A phenylalanine on one helix of the DUF2505 domain-containing protein from Gammaproteobacteria offers a broad aromatic face, and an 82-residue minibinder gathers its side chains around it.

Target sequence: MKIKVLHQYAQAVETVFGLFHDPAFMKAKYAGIGARNIEVLECAGSEGRYTVKVKREVPADVPSLLKKFLSPWNTLVQSETWEGKAGGPYRCKLSIEIAAVPVSIGGIMELRSEGAGCVNDVQLEIKCGIPLIGGKLADFVGGDAGKATQAEYEFIRAHLAGA

Starting binder: SEVERKIRENQEQLAKSLDFIKENGLLTDDVRYQLTRIAMFFIVLKRMLANGDDPDEMLAIAAQLKKEIEKVERMAAALAAQ

Folding the sequences together gives this model.
């Protein structure tokens, strides 16, 4: 399944990029959208190259029969590599690995100026490694990723509006 | 094996339901939720096969998976009738 959205912000690109690389904000954001045990494993960069790696647990609604096999909390590890210079655009490759399940998310983002504000151009692809049906099933089960992406955007916008 | 045969039968039945849901534009939030549940059953069965777990337990899980697939089929049929 593919997700393609444009996230518009009233603030300048450097303000939004700064939030994307603020470890305290990352923790607040993921906690605000329902994650726990948030660990910023990597958040570093200079001279136009930046890396982020964040581990977090996200609740899963596991069927009763499967609870002895599956945790009610999924461990997600998100890795981002960003490139760009002051004023943008900033371009990102990202991946999200989900422990113990054959589902992964890959994608790209481009954060660029738009008028007095900026826009983050987000493109994600959900892959499901279940044999035979995984490709077909991936087209349908990516709605949780879309909802999570929207929830992140709404949190960021609210934070920026309250500043 | 009998487990592998049941899993394959469930995969084939689900593939037909996914085609029907896609062709008729029936992917509601409720349908998506049910498909996510179904995916968890396949993940568990694949892991159990790799581990050599109890075949009777795998057959019980495969039987419940069949019921979960039948549920999404009924949901899709009801939506298509609207």
């Amino acid at each position: 399944m593919k997700i393609k959205v444009l996230h518009q912000y009233a603030q300048a690109v450097e303000t939004v990029f700064g939030l994307f690389h603020d470890p305290a904000f990352m923790k607040a954001k993921y906690a605000g959208i329902g994650a726990r045990n948030i660990e910023v494993l990597e958040c570093a960069g200079s001279e136009g190259r930046y890396t982020v790696k964040v581990k977090r647990e996200v609740p899963a609604d596991v069927p009763s029969l499967l609870k002895k096999f599956l945790s009610p909390w999924n461990t997600l590890v998100q890795s981002e590599t960003w490139e760009g210079k002051a004023g943008g655009p900033y371009r990102c490759k990202l991946s999200i690995e989900i422990a113990a399940v054959p589902v992964s998310i890959g994608g790209i983002m481009e954060l660029r100026s738009e008028g007095a504000g900026c826009v983050n151009d987000v493109q994600l692809e959900i892959k499901c490694g279940i044999p035979l049906i995984g490709g077909k099933l991936a087209d349908f089960v990516g709605g949780d990723a879309g909802k999570a992406t929207q929830a992140e955007y709404e949190f960021i916008r609210a934070h920026l509006a309250g500043a | 094996s009998e487990v592998e045969r049941k899993i394959r039968e469930n995969q084939e039945q689900l593939a037909k339901s996914l085609d029907f849901i896609k062709e008729n534009g029936l992917l509601t939030d409720d349908v998506r939720y049910q498909l996510t549940r179904i995916a968890m059953f396949f993940i568990v069965l694949k892991r159990m096969l790799a581990n050599g777990d109890d075949p009777d337990e795998m057959l019980a899980i495969a039987a419940q998976l069949k019921k979960e697939i039948e549920k999404v089929e009924r949901m899709a049929a009801a939506l298509a009738a609207q």

That target residue, Phe140, lies beside Lys136 and Leu137, just beyond a nonpolar loop running from Ile130 to Ile133. Another patch on the target comprises Pro63, Leu65, Leu66, Phe69 and Leu70. The binder's first helix follows the Phe140 side, its third meets Leu65 and Phe69, and its second spans both regions.

Each mutant is compared with the parent sequence, meaning the best design so far, and its mutations are carried forward only if it improves on that parent. All structures and effects are computed, and none has been confirmed by experiment.

Introducing S17A and K22R into the binder leaves its predicted affinity about unchanged. Position 17, in the first helix, makes no steady contact as serine or alanine. Arg22 rests against the target's Phe140 as the lysine does and adds a salt bridge to Asp139, but the extra ion pair brings no evident benefit.

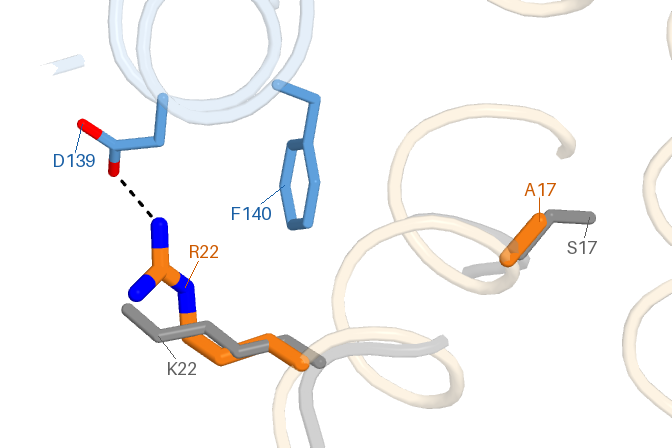
S17A and K22R with the target's Asp139 and Phe140, showing old side chains in gray, new ones in orange and target residues in blue. Here and below, any dashes link polar atoms that lie close in one sampled model; the text follows the consensus of the predictions, so the two can differ.

If Y33K and K46N go ahead, the parent sequence is predicted to be outperformed. In the second helix, Tyr33 lies against the target's Asp61 and hydrogen-bonds to it, whereas Lys33 has no steady partner. Lys46 rests on the target's Pro131, while the shorter Asn46 only grazes it and Ile130. Elsewhere, the binder's Leu14 gains the target's Leu137 and its Leu18 gains Ile133, although its Arg32 loses a hydrogen bond to the Phe140 backbone. A better seating of the first helix may outweigh the losses, but neither mutation can be credited alone. Both enter the parent sequence.

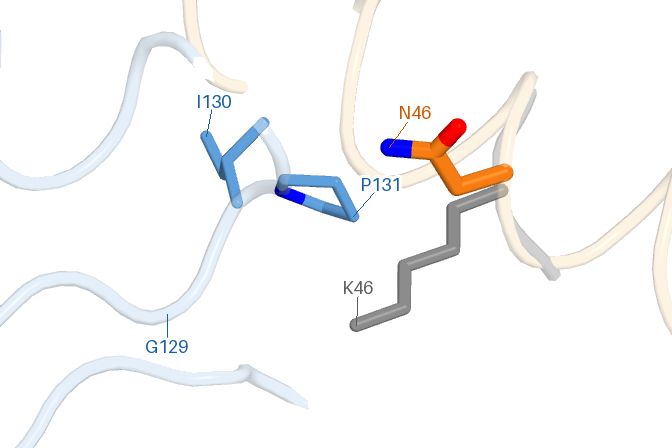
K46N beside the target's Gly129, Ile130 and Pro131.

With L14E and M40E, modelled binding comes out weaker than for the parent sequence. Leu14 touches the target's Ile133 and Leu137, and glutamate keeps only the latter. Met40 reaches across the target's Asp61, Val62, Pro63 and Leu70, and glutamate keeps only Leu70. Both mutations place a carboxylate against hydrocarbon, where it probably sheds water without finding a polar partner in return.

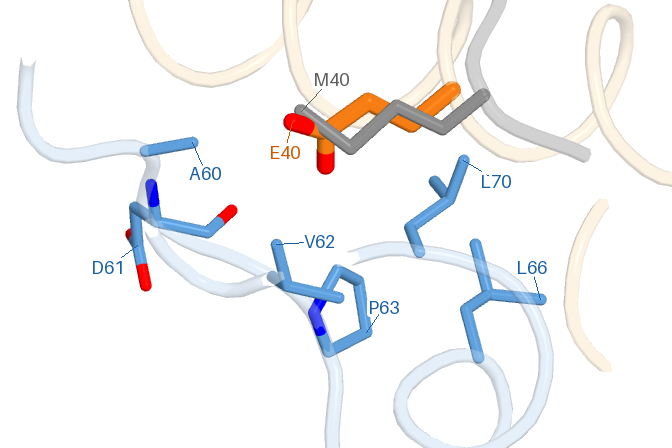
M40E with the target's Ala60 to Pro63, Leu66 and Leu70.

Under L18I and R47Y, the computed affinity hardly moves. The β-branched Ile18 keeps the target's Lys136 and Leu137 but loses Ile133 and Phe140. Tyr47 trades arginine's hydrogen bonds to the target backbone at Phe69 and Ala100 for packing against Phe69. New contacts, including a hydrogen bond from the binder's Thr36 to the target's Phe140 backbone, may compensate.

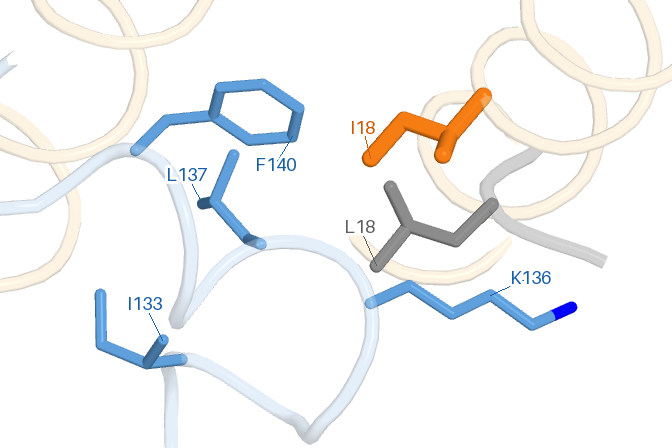
L18I among the target's Ile133, Lys136, Leu137 and Phe140.

Introducing F41L and I61A greatly decreases the predicted affinity. The binder's Phe41 covers the target's Pro63 and Leu66, while leucine reaches only Leu66. In the third helix, shortening Ile61 to alanine removes its contacts with the target's Leu65 and Phe69. Both mutations strip cover from the same hydrophobic patch, a likely cause of the loss, though their shares cannot be separated.

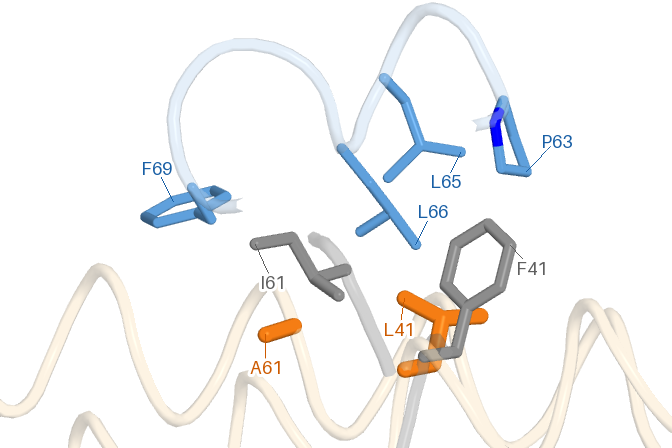
F41L and I61A with the target's Pro63, Leu65, Leu66 and Phe69.

If T36M and R37G are made, the mutant is expected to roughly match the parent sequence. Thr36 only brushes the target's Val141, whereas the longer methionine lies against Val141 and Asp144. Gly37 gives up arginine's packing against the target's Pro63. Gain and loss may cancel, or both contacts may matter little.

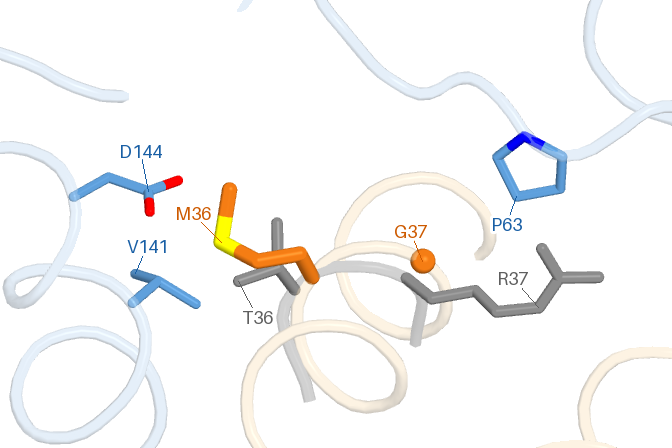
T36M and R37G near the target's Pro63, Val141 and Asp144.

With K22R and F41T, predicted binding comes out far weaker. In this parent Lys22 already pairs with the target's Asp139 and touches Phe140, and arginine does the same. The small, polar Thr41 loses the target's Pro63 and scarcely reaches Leu66. Since K22R is tolerated in an earlier mutant, the missing aromatic ring is the likelier cause.

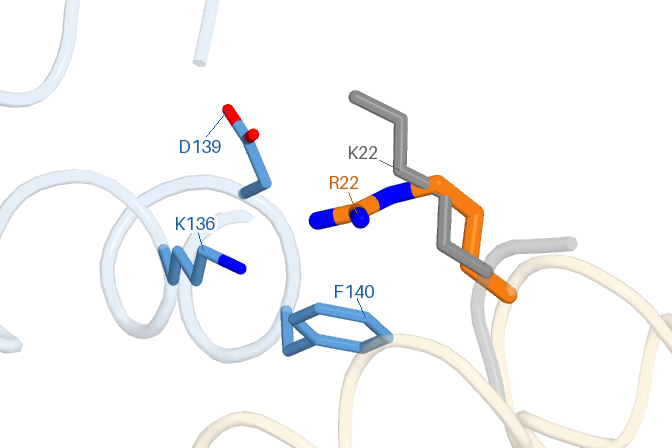
K22R beside the target's Lys136, Asp139 and Phe140.

Under T36V and F41D, the modelled affinity moves sharply downward. Val36 makes fuller contact with the target's Val141 than threonine does. Asp41, however, abandons the target's Pro63 and only skims Leu66. A short, charged side chain is presumably a poor substitute for a ring that shields this nonpolar surface from water.

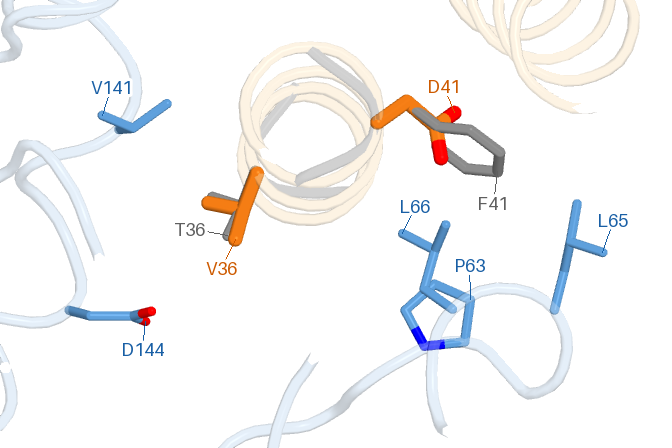
T36V and F41D with the target's Pro63, Leu66, Val141 and Asp144.

Introducing L27F and A39D greatly lowers the expected affinity. In the loop after the binder's first helix, Phe27 touches the target's Phe140 just as leucine does. Ala39 lies at the edge of contact with the target's Ile130 and Leu137, and aspartate also approaches Val103 and Cys128. None of these offers a countercharge, so a stranded carboxylate is a plausible cause, although the bulkier Phe27 may contribute.

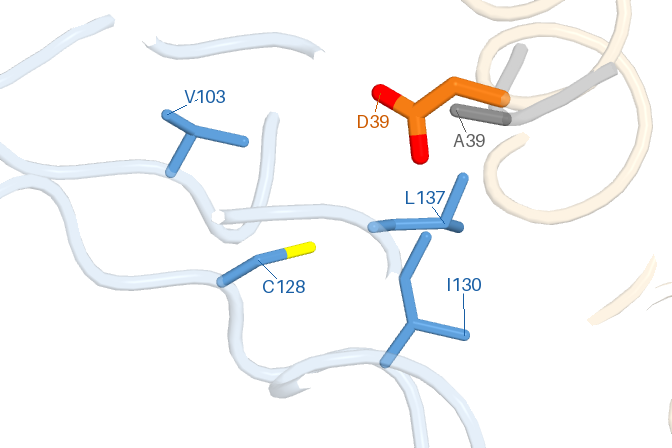
A39D among the target's Val103, Cys128, Ile130 and Leu137.

If Q11E and M40L go ahead, the parent sequence is about matched in predicted binding. Glu11 loses glutamine's hydrogen bond to the target's Pro131 backbone, but keeps Leu132 and adds Ile133. Leu40 retains only the target's Leu70, just as Glu40 does in an earlier mutant. The comparison suggests that nonpolar character matters more here than methionine's reach, though the accompanying mutations differ.

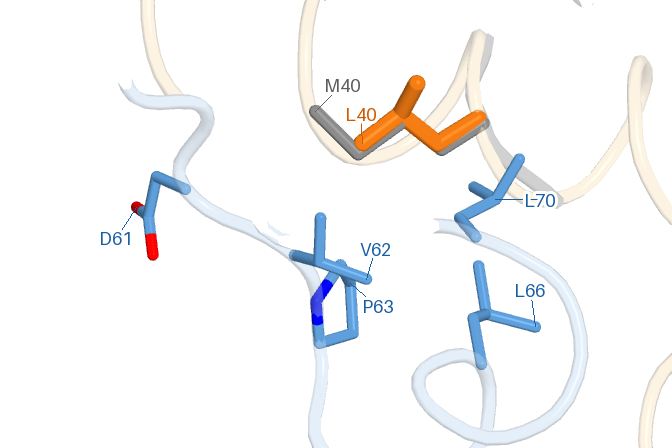
M40L with the target's Asp61, Val62, Pro63, Leu66 and Leu70.

With L14W and I21D, computed binding comes out far weaker than for the parent sequence. The binder adopts a different pose, in which neither new residue has a steady partner. Leu14's hold on the target's Ile133 and Leu137 is gone, as is Ile21's on Phe140. The indole may be too large, the aspartate may be unwelcome against an aromatic face, or both.

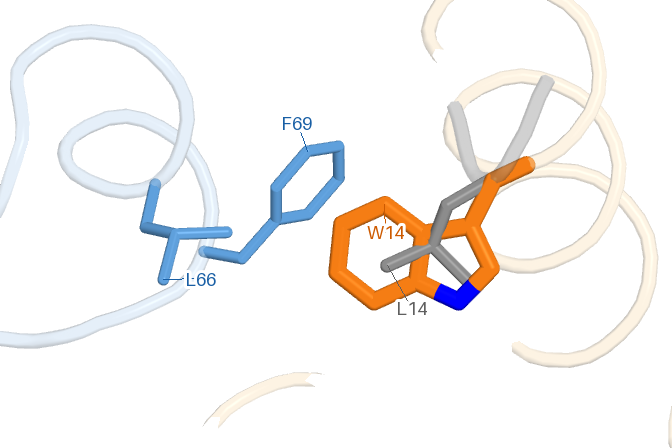
L14W with the target's Leu66 and Phe69, the old binder superimposed on the new pose.

Under K22R and V44F, the predicted affinity falls steeply. The mutant cannot be placed reliably on the target, so its contacts are unknown. In the parent, Val44 nestles among the target's Leu66, Phe69 and Leu70. Given the earlier tolerance of Arg22, the simplest inference is that phenylalanine overfills a space suited to valine.

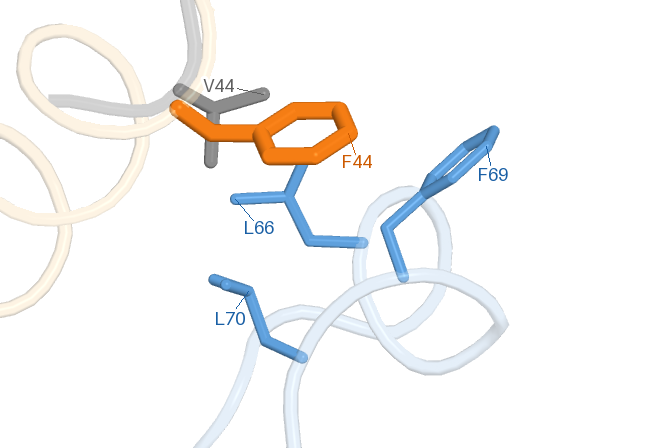
V44F with the target's Leu66, Phe69 and Leu70.

Introducing Q11K and N46M leaves the modelled affinity essentially unchanged. Lys11 preserves the hydrogen bond to the target's Pro131 backbone and the contact with Leu132, and adds Ile133. Met46 settles onto the target's Ile130 and Pro131, which asparagine merely grazes. Meanwhile the binder's Leu14 and Leu18 lose Ile133, so packing around this target loop seems redistributed rather than improved.

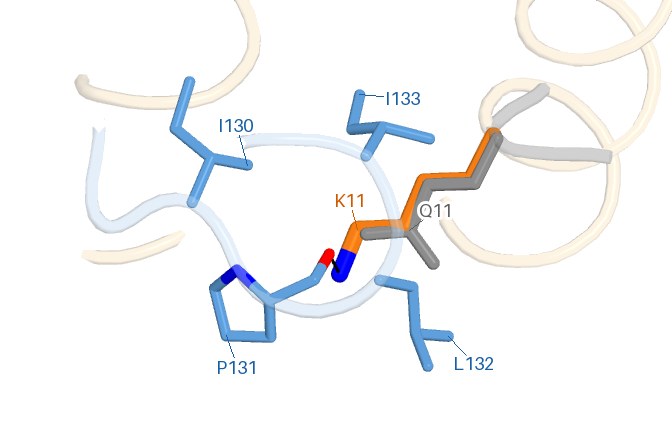
Q11K along the target's Ile130, Pro131, Leu132 and Ile133.

If I21T and Q64R are made, the mutant is expected to bind about as well as its parent. Thr21 retains isoleucine's contact with the target's Phe140, perhaps through its methyl group. The binder's Arg64 lies against the target's Leu65 as glutamine does, a contact that the methylene groups of either could supply.

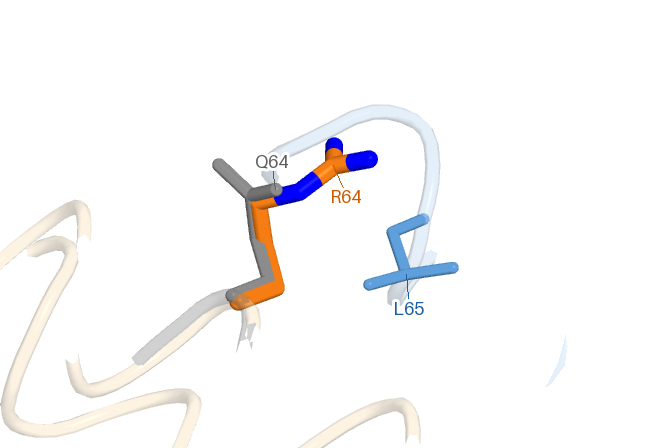
Q64R beside the target's Leu65.

With Q11F and R47K, predicted binding comes out about equal to the parent's. Phe11 cannot hydrogen-bond to the target's Pro131, but lies against Leu132 and Ile133. Lys47 keeps the hydrogen bond to the target backbone at Ala100 and loses the one at Phe69. Neither lost bond appears indispensable.

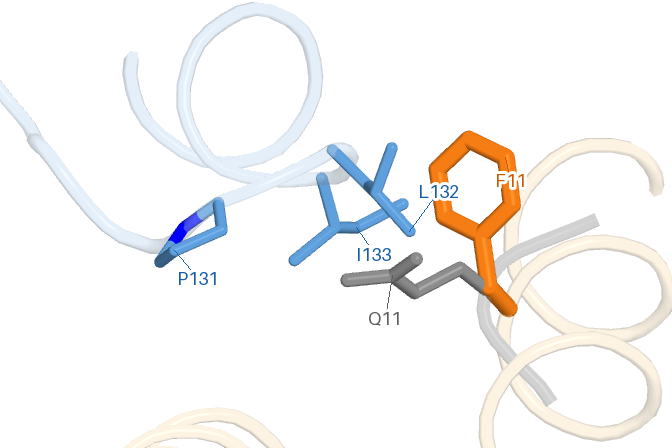
Q11F with the target's Pro131, Leu132 and Ile133.

Under L14K and R37K, the computed affinity moves downward. The pose changes: Lys14 has no steady contact where leucine meets the target's Ile133 and Leu137, and position 37 leaves the target's Pro63 for a glancing approach to Ile130. Because even glycine is tolerated at 37 in another mutant, suspicion falls mainly on the exchange of Leu14 for a charged residue.

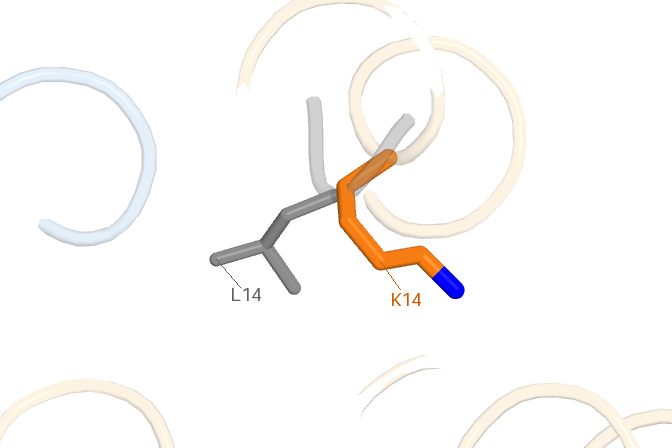
L14K with the old binder superimposed on the new pose and no target residue near enough to be drawn.

Introducing L27G and D29E increases the predicted affinity. Gly27 surrenders most of leucine's contact with the target's Phe140, while the longer Glu29 preserves aspartate's salt bridge to the target's Lys147. The binder's Arg32 now rests on Phe140 and escapes the like charge of Lys147, although its Lys33 comes near that charge instead. The binder's Leu35 also gains the target's Leu137. A more flexible loop and a longer acidic arm may let the second helix settle better, but their contributions are not separated. Both mutations enter the parent sequence.

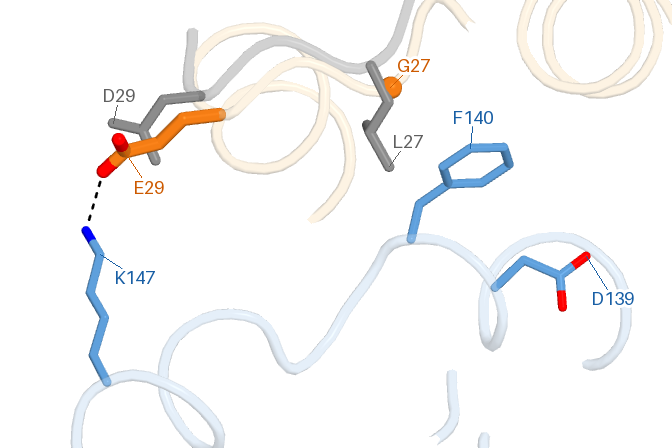
L27G and D29E with the target's Asp139, Phe140 and Lys147.

If F41I and Q64I go ahead, the parent sequence is predicted to remain the better binder. Ile41 keeps the target's Leu66 but loses Pro63. The binder's Ile64 touches the target's Leu65 as glutamine does, while its Ile61 loses that contact. Every replacement tried for Phe41 forfeits Pro63 and accompanies weaker predicted binding, which suggests that the ring's span matters as well as its hydrophobicity.

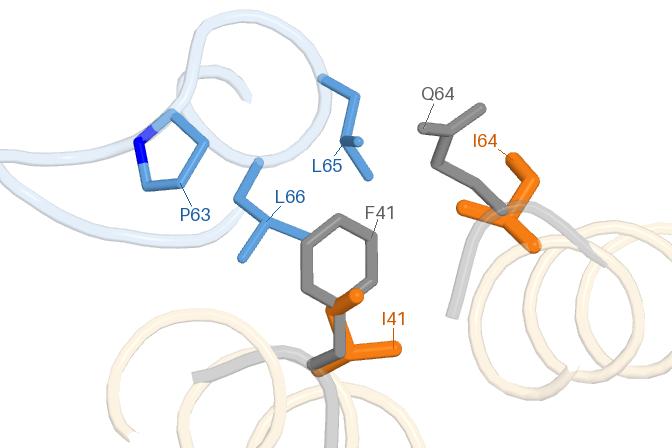
F41I and Q64I with the target's Pro63, Leu65 and Leu66.

The best design carries L27G, D29E, Y33K and K46N. Its interface is modelled with confidence, and it is predicted to bind far better than the starting binder.

Final binder: SEVERKIRENQEQLAKSLDFIKENGLGTEDVRKQLTRIAMFFIVLNRMLANGDDPDEMLAIAAQLKKEIEKVERMAAALAAQ

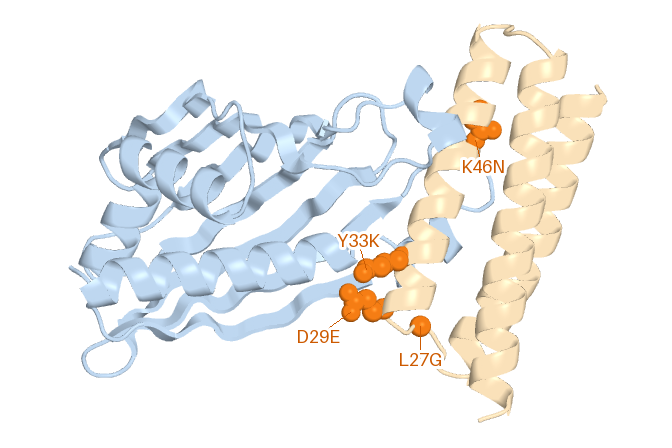
The whole final complex, with the target in pale blue, the binder in pale orange and side chains that differ from the start as orange spheres.

The predictions favor a binder that covers both hydrophobic regions of this target with well-fitted nonpolar side chains, although paired mutations make each assignment an inference. On one side, they favor an aromatic Phe41 spanning the target's Pro63 and Leu66, a compact Val44, methionine or leucine at 40, and probably Ile61 against the target's Leu65 and Phe69. On the other, they favor Leu14 against the target's Ile133 and Leu137, with an aliphatic residue at 18, an uncharged one at 21 and a small nonpolar one at 39.

Around this core, the favored pairs in the binder are Lys33 with Asn46, and Gly27 with a Glu29 that reaches the target's Lys147. Binder positions 11, 36, 37, 47 and 64 accept some variety, and extra contacts there bring no clear predicted gain. The changes to avoid are charge against the nonpolar surfaces, as at binder positions 14, 21, 39, 40 and 41, large rings at 14 or 44, and smaller substitutes for Phe41.